Reading a minibinder's interface with a bacterial acetyltransferase

The target is the bacterial [ribosomal protein bS18]-alanine N-acetyltransferase, and the binder is a helical protein of 94 residues. Every structure and binding outcome here comes from computation, not experiment.

Target sequence: MRIERVSFPKPWTRAMFEGELKNPVSSAYTLKVRPDDDELAAYIVFWIVHGEAHILNIAVDPRWRGRGVASRLLGFVLQIMKRRMVYEVFLEVRVSNEYAKSLYKKFGFREAFIRRNYYGDEDAIVMVLDL

Starting binder: MVKIKFSKDPEEFVENTKENRHEWAEGLYEDAENAEELEAEYEKVKEALKKKIRELKKKANDPESQELYLDFKDVFYDFAILMSSLIQEKKAEQ

Predicted complex (target, then binder):
Amino acid sequence: MRIERVSFPKPWTRAMFEGELKNPVSSAYTLKVRPDDDELAAYIVFWIVHGEAHILNIAVDPRWRGRGVASRLLGFVLQIMKRRMVYEVFLEVRVSNEYAKSLYKKFGFREAFIRRNYYGDEDAIVMVLDL
Amino acid sequence: MVKIKFSKDPEEFVENTKENRHEWAEGLYEDAENAEELEAEYEKVKEALKKKIRELKKKANDPESQELYLDFKDVFYDFAILMSSLIQEKKAEQ
Repeated sequence: MRIERVSFPKPWTRAMFEGELKNPVSSAYTLKVRPDDDELAAYIVFWIVHGEAHILNIAVDPRWRGRGVASRLLGFVLQIMKRRMVYEVFLEVRVSNEYAKSLYKKFGFREAFIRRNYYGDEDAIVMVLDL
Repeated sequence: MVKIKFSKDPEEFVENTKENRHEWAEGLYEDAENAEELEAEYEKVKEALKKKIRELKKKANDPESQELYLDFKDVFYDFAILMSSLIQEKKAEQ
């Protein structure tokens, strides 16, 4: 498996901005199953703004779950953030998602705040990591 | 010329920023003659907003004040993203 940075194929205008990957502070990394294959095992999307980072999404293909893929990708991205002088990392996770919370706690994230009805059907816990 | 004023009342400050951030960003963009000038004006506003974020963070000891702090962080990130885009646009016009 190989981690690659996502590159935008064309310059973006304000009229063309849609979704998270179109803003200038977004970064995305993918873990490909094979170097020459477009099949993805996982991806991560995050912002870096003025020394703070916000992880927007980590997704793992169901066929690759339970193999430490999310941990590898998260660990890699946290090292990038550290080299970019990020001092604090934020994320939201469903209150009910014990697996994800346990994973983030192993990396040193702490439960810090609650966002009520963040998901529409459930509260989010805001977790914070100091780098 | 757009004048940006920060209220001393935390709730009013957050709400004013939520309502006016696009007008502030457009005003800064239109008033600046070049990207360097826009960056300089943004830096002044940015530092004032960051100071307020730190003040809100120190007072975020109950659910209501924590929500106010998080709301403002969201708004600040939106403003920072917008300004980053406008600075790139100003550079492209050079």

The binder presents helices 2 and 3 to the target's strands and neighbouring loops. On helix 2, Y42 and K46 meet the target's loop residue H50, and K57 pairs with its E88. On helix 3, Q66, Y69 and L70 gather around target F113, while K73 and D74 form salt bridges with target E52 and R115. Further along, binder F76 lies against H50, Y77 against W47 and V49, and I81 against N23, V25 and W47.

Each mutant is built on and compared with the template, the best design so far. Substitutions are always in the binder.

What does Q66R+D74E+Y77F+I81L do? Q66 touches target F113, D74 pairs with R115, Y77 covers W47 and V49 while hydrogen-bonding to E52, and I81 meets N23, V25 and W47.

Prediction: Computed binding goes down, and the mutant cannot be placed reliably on the target. Several contacts along helix 3 are altered together, so no single substitution can be blamed.

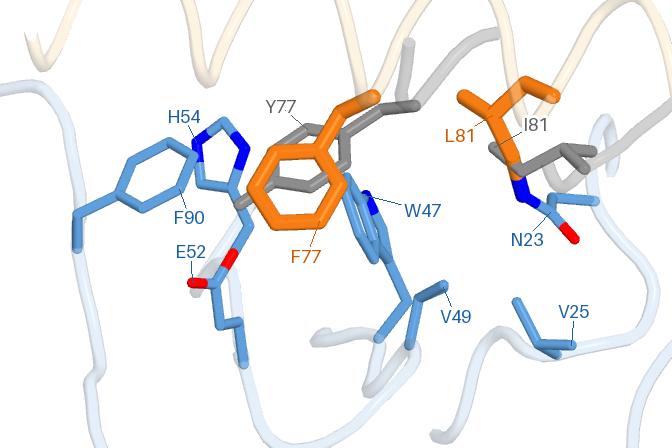
Y77F and I81L near target W47, V49 and V25, with old side chains gray, new ones orange and target residues blue. Each close-up shows one of several predicted models, with close polar atoms joined by dashes; the discussion ignores those that don't recur across predictions.

How does K57R fare? This helix 2 lysine forms a salt bridge with target E88.

Prediction: The substitution is predicted to be helpful and enters the template. R57 keeps the bridge, and binder Q88 gains contact with target P24. Arginine's longer reach and broader charged group may suit the glutamate better.

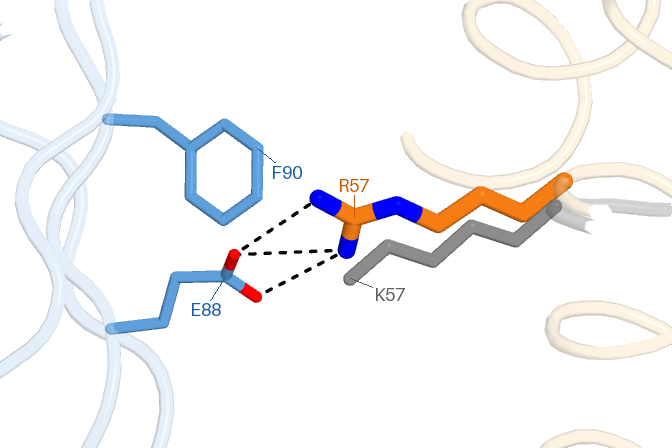
K57R with target E88 and F90.

What follows from K46N+K73W+I81N+S84Y? K46 hydrogen-bonds to target H50, K73 pairs with E52 and rests on F90, I81 meets N23, V25 and W47, and S84 touches P24.

Prediction: Predicted affinity decreases. The binder shifts, with W73 against target W47, V49, E52 and H54, N81 hydrogen-bonded to N23, and Y84 against K22 and P24. N46 loses H50, and binder Y69 leaves F113. The new contacts apparently fail to repay the lost salt bridge and nonpolar packing.

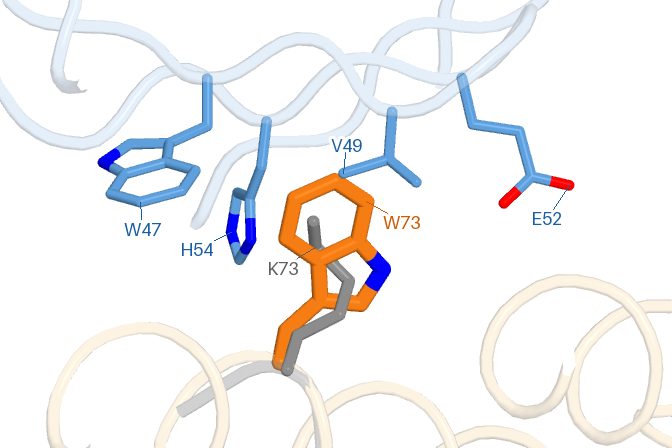
K73W with target W47, V49, E52 and H54, the old binder laid onto the new pose.

What about E43D+K46M on helix 2? E43 has no lasting contact, whereas K46 lies against target H50 and hydrogen-bonds to it.

Prediction: Computed binding goes up, and both substitutions are kept. D43 hydrogen-bonds to H50 while M46 lies against it. Binder K50 now reaches the backbone of target H50 and touches Y87, although binder Y42 and Y77 lose their hydrogen bonds. A short acid and a flexible nonpolar chain may fit the histidine better, but their shares cannot be separated.

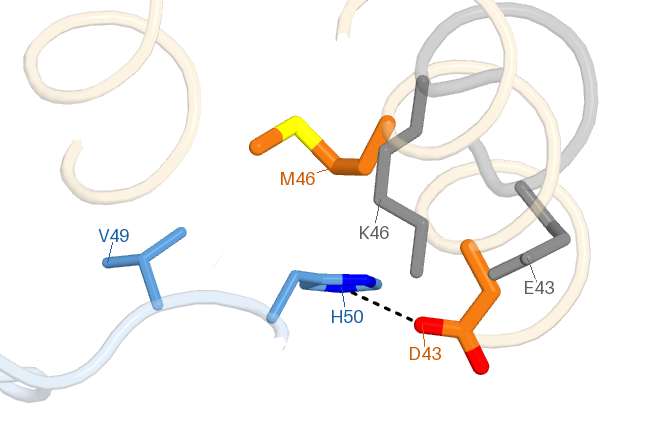
E43D and K46M with target V49 and H50.

How does Y69K+K73R+Y77R+S85L compare? Y69 rests on target F113, K73 on E52 and F90, and Y77 on W47, V49 and H54, while S85 only grazes P24.

Prediction: This is expected to be a far weaker binder, with no dependable pose. Putting positive charges where aromatic rings covered largely nonpolar surfaces is a plausible cause, though untested on its own.

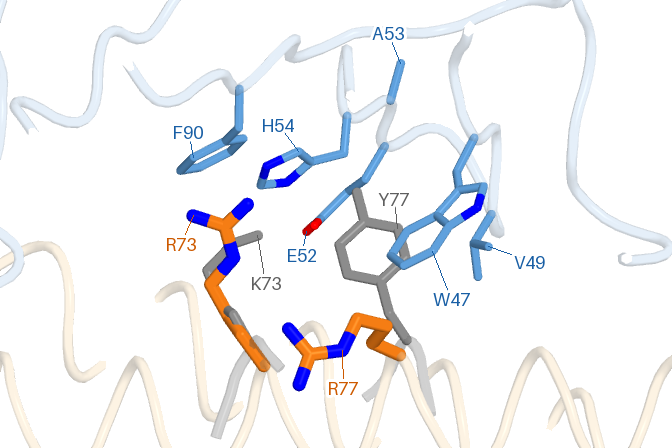
Y77R and K73R laid onto the earlier pose, near target W47, V49, E52 and F90.

What happens with Y77F alone? The tyrosine sits against target W47, V49 and H54, and the substitution removes only its hydroxyl.

Prediction: The change is predicted to be harmless, with no clear gain, so the template keeps Y77. F77 additionally touches target E52 and F90, but binder D43 lets go of H50 and binder K50 loses its backbone hydrogen bond. These changes may cancel, and the hydroxyl appears dispensable.

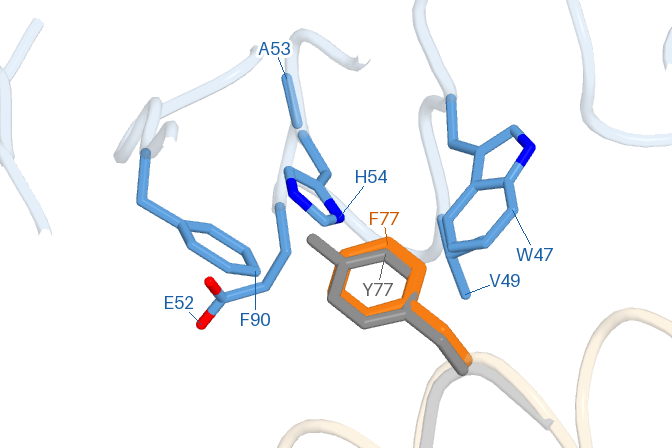
Y77F with target W47, V49, E52, A53, H54 and F90.

What is the effect of D74N? The aspartate forms a salt bridge with target R115, and asparagine is similar in size but neutral.

Prediction: The predicted effect is negative. N74 scarcely reaches R115, and a new contact between binder Y77 and target F90 does not compensate. Since the shape hardly changes, the charge is probably what matters.

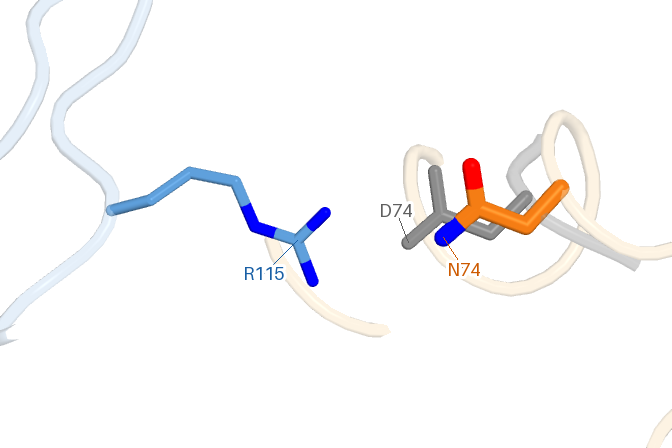
D74N with target R115.

Where does F13A+E47K+E64D+K91E lead? E47 brushes target H50, while F13 on helix 1 and E64 and K91 on helix 3 have no persistent target contact.

Prediction: Predicted affinity increases, and all four join the template. D64 forms a salt bridge with target R116, the other three stay off the target, and binder D43 loses its hydrogen bond to H50. The new charge pair is the most visible explanation, but effects on the binder's own fold could contribute.

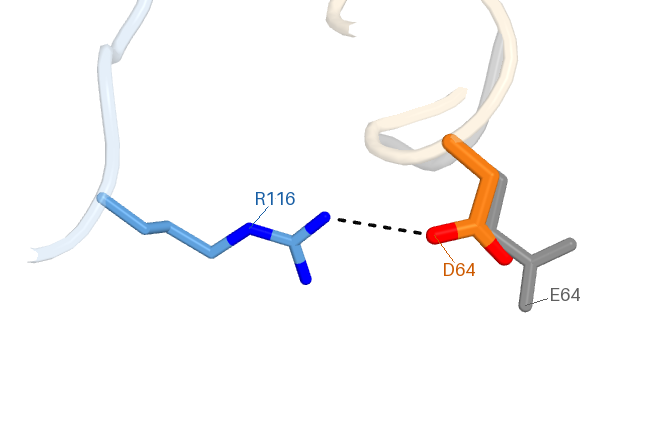
E64D with target R116.

What comes of E67I+I81L+S84L+Q88L? E67 pairs with target R116, I81 meets N23, V25 and W47, and S84 and Q88 both touch P24.

Prediction: Computed binding goes down sharply, leaving no trustworthy pose. Losing the acid beside R116 may hurt, as may the leucines facing the P24 loop. I81L has appeared in two weaker mutants, but always with other substitutions.

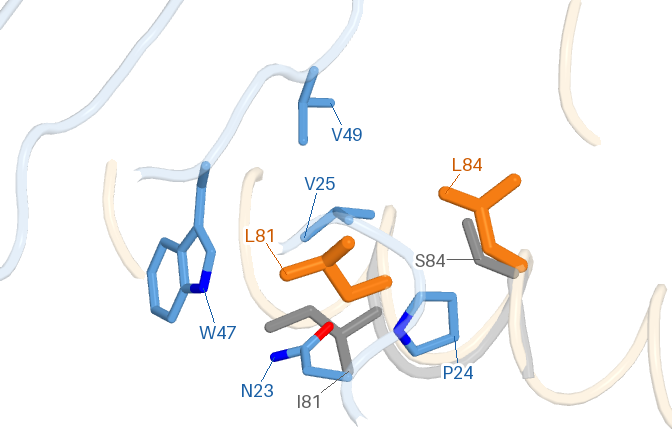
I81L and S84L laid onto the earlier pose, near target N23, P24, V25 and W47.

How does E11K+K73L behave? E11 on helix 1 makes no regular target contact, while K73 pairs with target E52 and lies on F90.

Prediction: The pair is predicted to be very harmful, and the binder's placement becomes uncertain. Leucine cannot balance the charge of E52, which is a likely cost, though the charge reversal at position 11 may add to it.

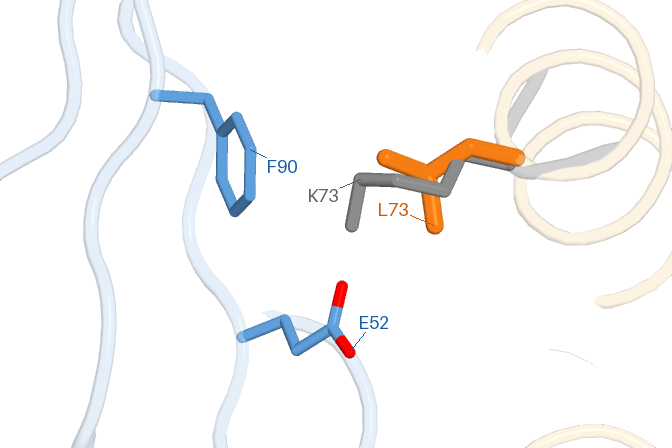
K73L laid onto the earlier pose, with target E52 and F90.

What does D43A+I53S+Y77F+A80L bring? D43 lightly touches target H50, I53 has no stable target contact, Y77 covers W47, V49 and H54, and A80 sits against V49.

Prediction: Predicted affinity decreases greatly. A43 and S53 make no steady target contact, and F77 meets W47, V49 and E52 but not H54. L80 still touches V49, while binder F76 loses it. The larger leucine may crowd this patch, although the helix 2 substitutions could also be responsible.

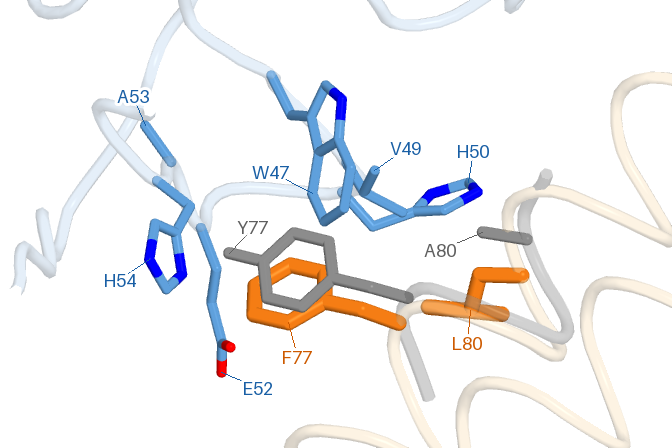
Y77F and A80L with target W47, V49, H50 and H54.

What results from K73L+Y77F? K73 engages target E52 and F90, next to where Y77 meets W47, V49 and H54.

Prediction: The mutant is expected to be a weaker binder. L73 keeps F90 but has no salt bridge, while F77 spreads onto E52, A53 and F90. Because Y77F alone changed little in an earlier template, the loss probably comes from removing the lysine's charge.

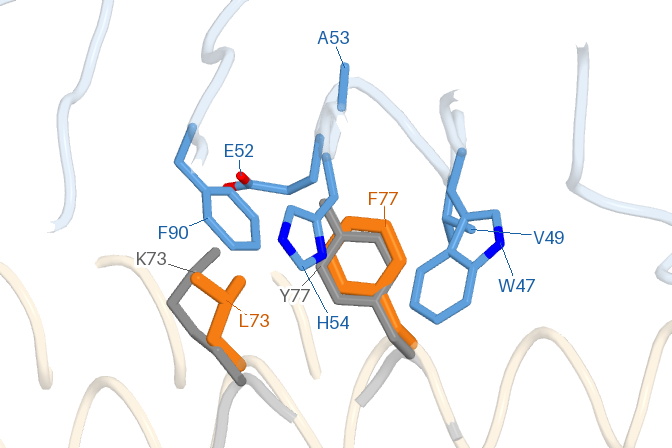
K73L and Y77F with target W47, V49, E52 and F90.

How does P63L+Y77F turn out? P63, near the start of helix 3, skims target R116, and Y77 rests on W47, V49 and H54.

Prediction: The predicted effect is strongly negative, and no reliable pose emerges. The earlier tolerance of Y77F directs suspicion at P63L, though the proline's faint contact does not explain so large a loss.

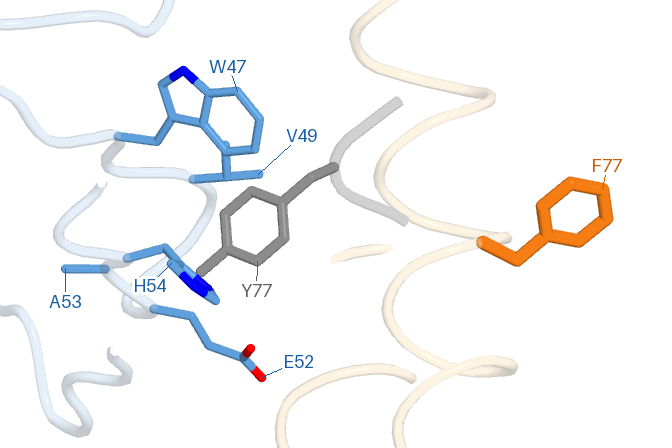
Y77F laid onto the earlier pose, with target W47, V49, E52, A53 and H54.

What about Y77F+A80G? Y77 lies on target W47, V49 and H54, and A80, one helical turn away, touches V49.

Prediction: Computed binding goes up, and this becomes the template. F77 contacts W47, V49, E52, A53, H54 and F90, while G80 only brushes V25 and V49. Binder D43 and K50 gain hydrogen bonds to target H50, and K73 adds a bridge to E88. Removing the methyl may let the helix settle closer, consistent with the loss in the mutant carrying L80, but A80G is not tested alone.

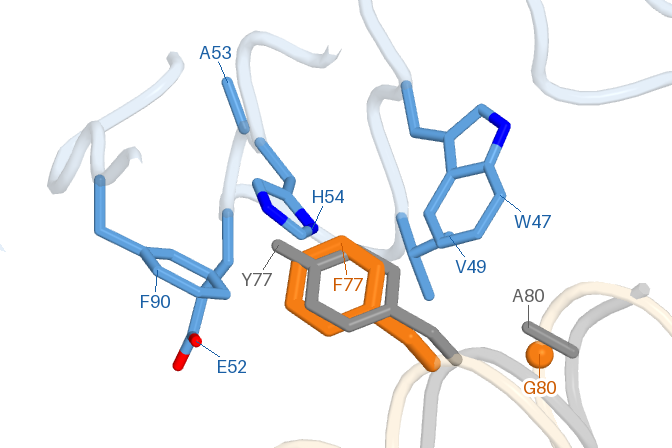
Y77F and A80G with target W47, V49, H54 and F90.

What does D78L+S85K do? D78 has no sustained target contact, and S85 lies just within reach of target P24.

Prediction: Predicted affinity decreases steeply, and the pose is no longer credible. The old contacts offer little explanation. Both substitutions make the binder more positive, which might matter.

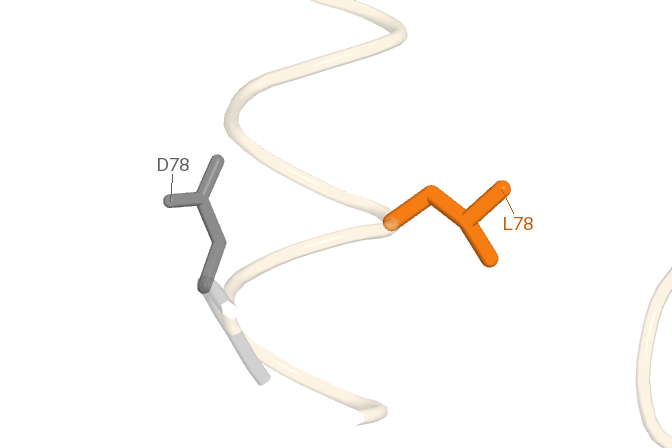
D78L laid onto the earlier pose, with no target residue close enough to draw.

What happens with P63L alone? In this template, the proline makes no consistent contact with the target.

Prediction: It is predicted to be very harmful, with no convincing pose. This substitution could therefore account for the earlier P63L+Y77F result. Proline often favors the start of a helix, so it may help position helix 3.

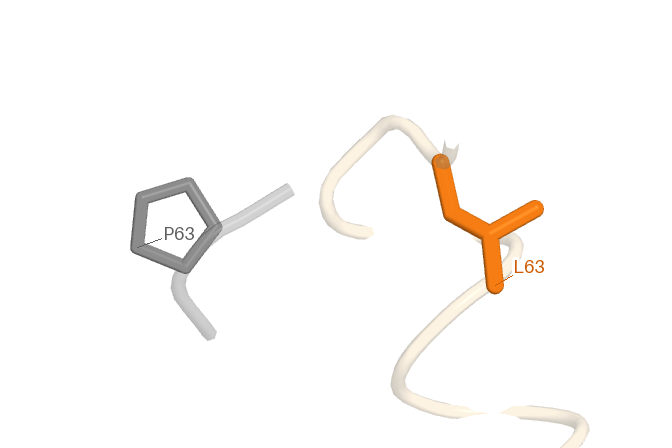
P63L laid onto the earlier pose, with no target residue near enough to show.

The best design carries F13A+E43D+K46M+E47K+K57R+E64D+Y77F+A80G+K91E. It is expected to be a far stronger binder than the start, and its interface is modelled with confidence.

Final binder: MVKIKFSKDPEEAVENTKENRHEWAEGLYEDAENAEELEAEYDKVMKALKKKIRELRKKANDPDSQELYLDFKDVFFDFGILMSSLIQEKEAEQ

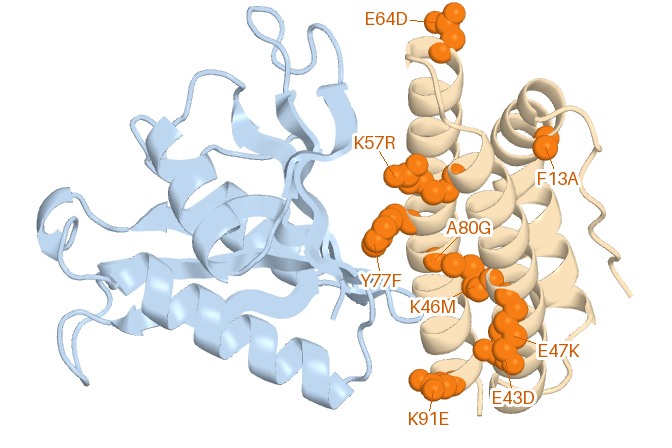
The final complex, with the target pale blue, the binder pale orange and side chains that differ from the start as orange spheres.

The predictions favor a nonpolar centre on helix 3. Binder position 77 suits an aromatic ring over target W47, V49 and H54, best as phenylalanine paired with glycine at 80. F76 and I81 flank it, while Y69 and L70 cover target F113.

Around this centre, they favor complementary charges: lysine at 73 for target E52 and E88, aspartate at 74 for R115, and possibly acids near R116. Target H50 is well served by binder Y42, D43, M46 and K50. Arginine is preferred at 57, though it ends up against F113 and near the like charge of R110, so its original bridge to E88 may not be the whole explanation.

The clearest changes to avoid are neutralizing D74 or K73 and replacing P63 with leucine. Bulk at 80, charges at 69 and 77, and leucines facing the P24 loop also look unfavorable in the predictions, but only as parts of combined mutants.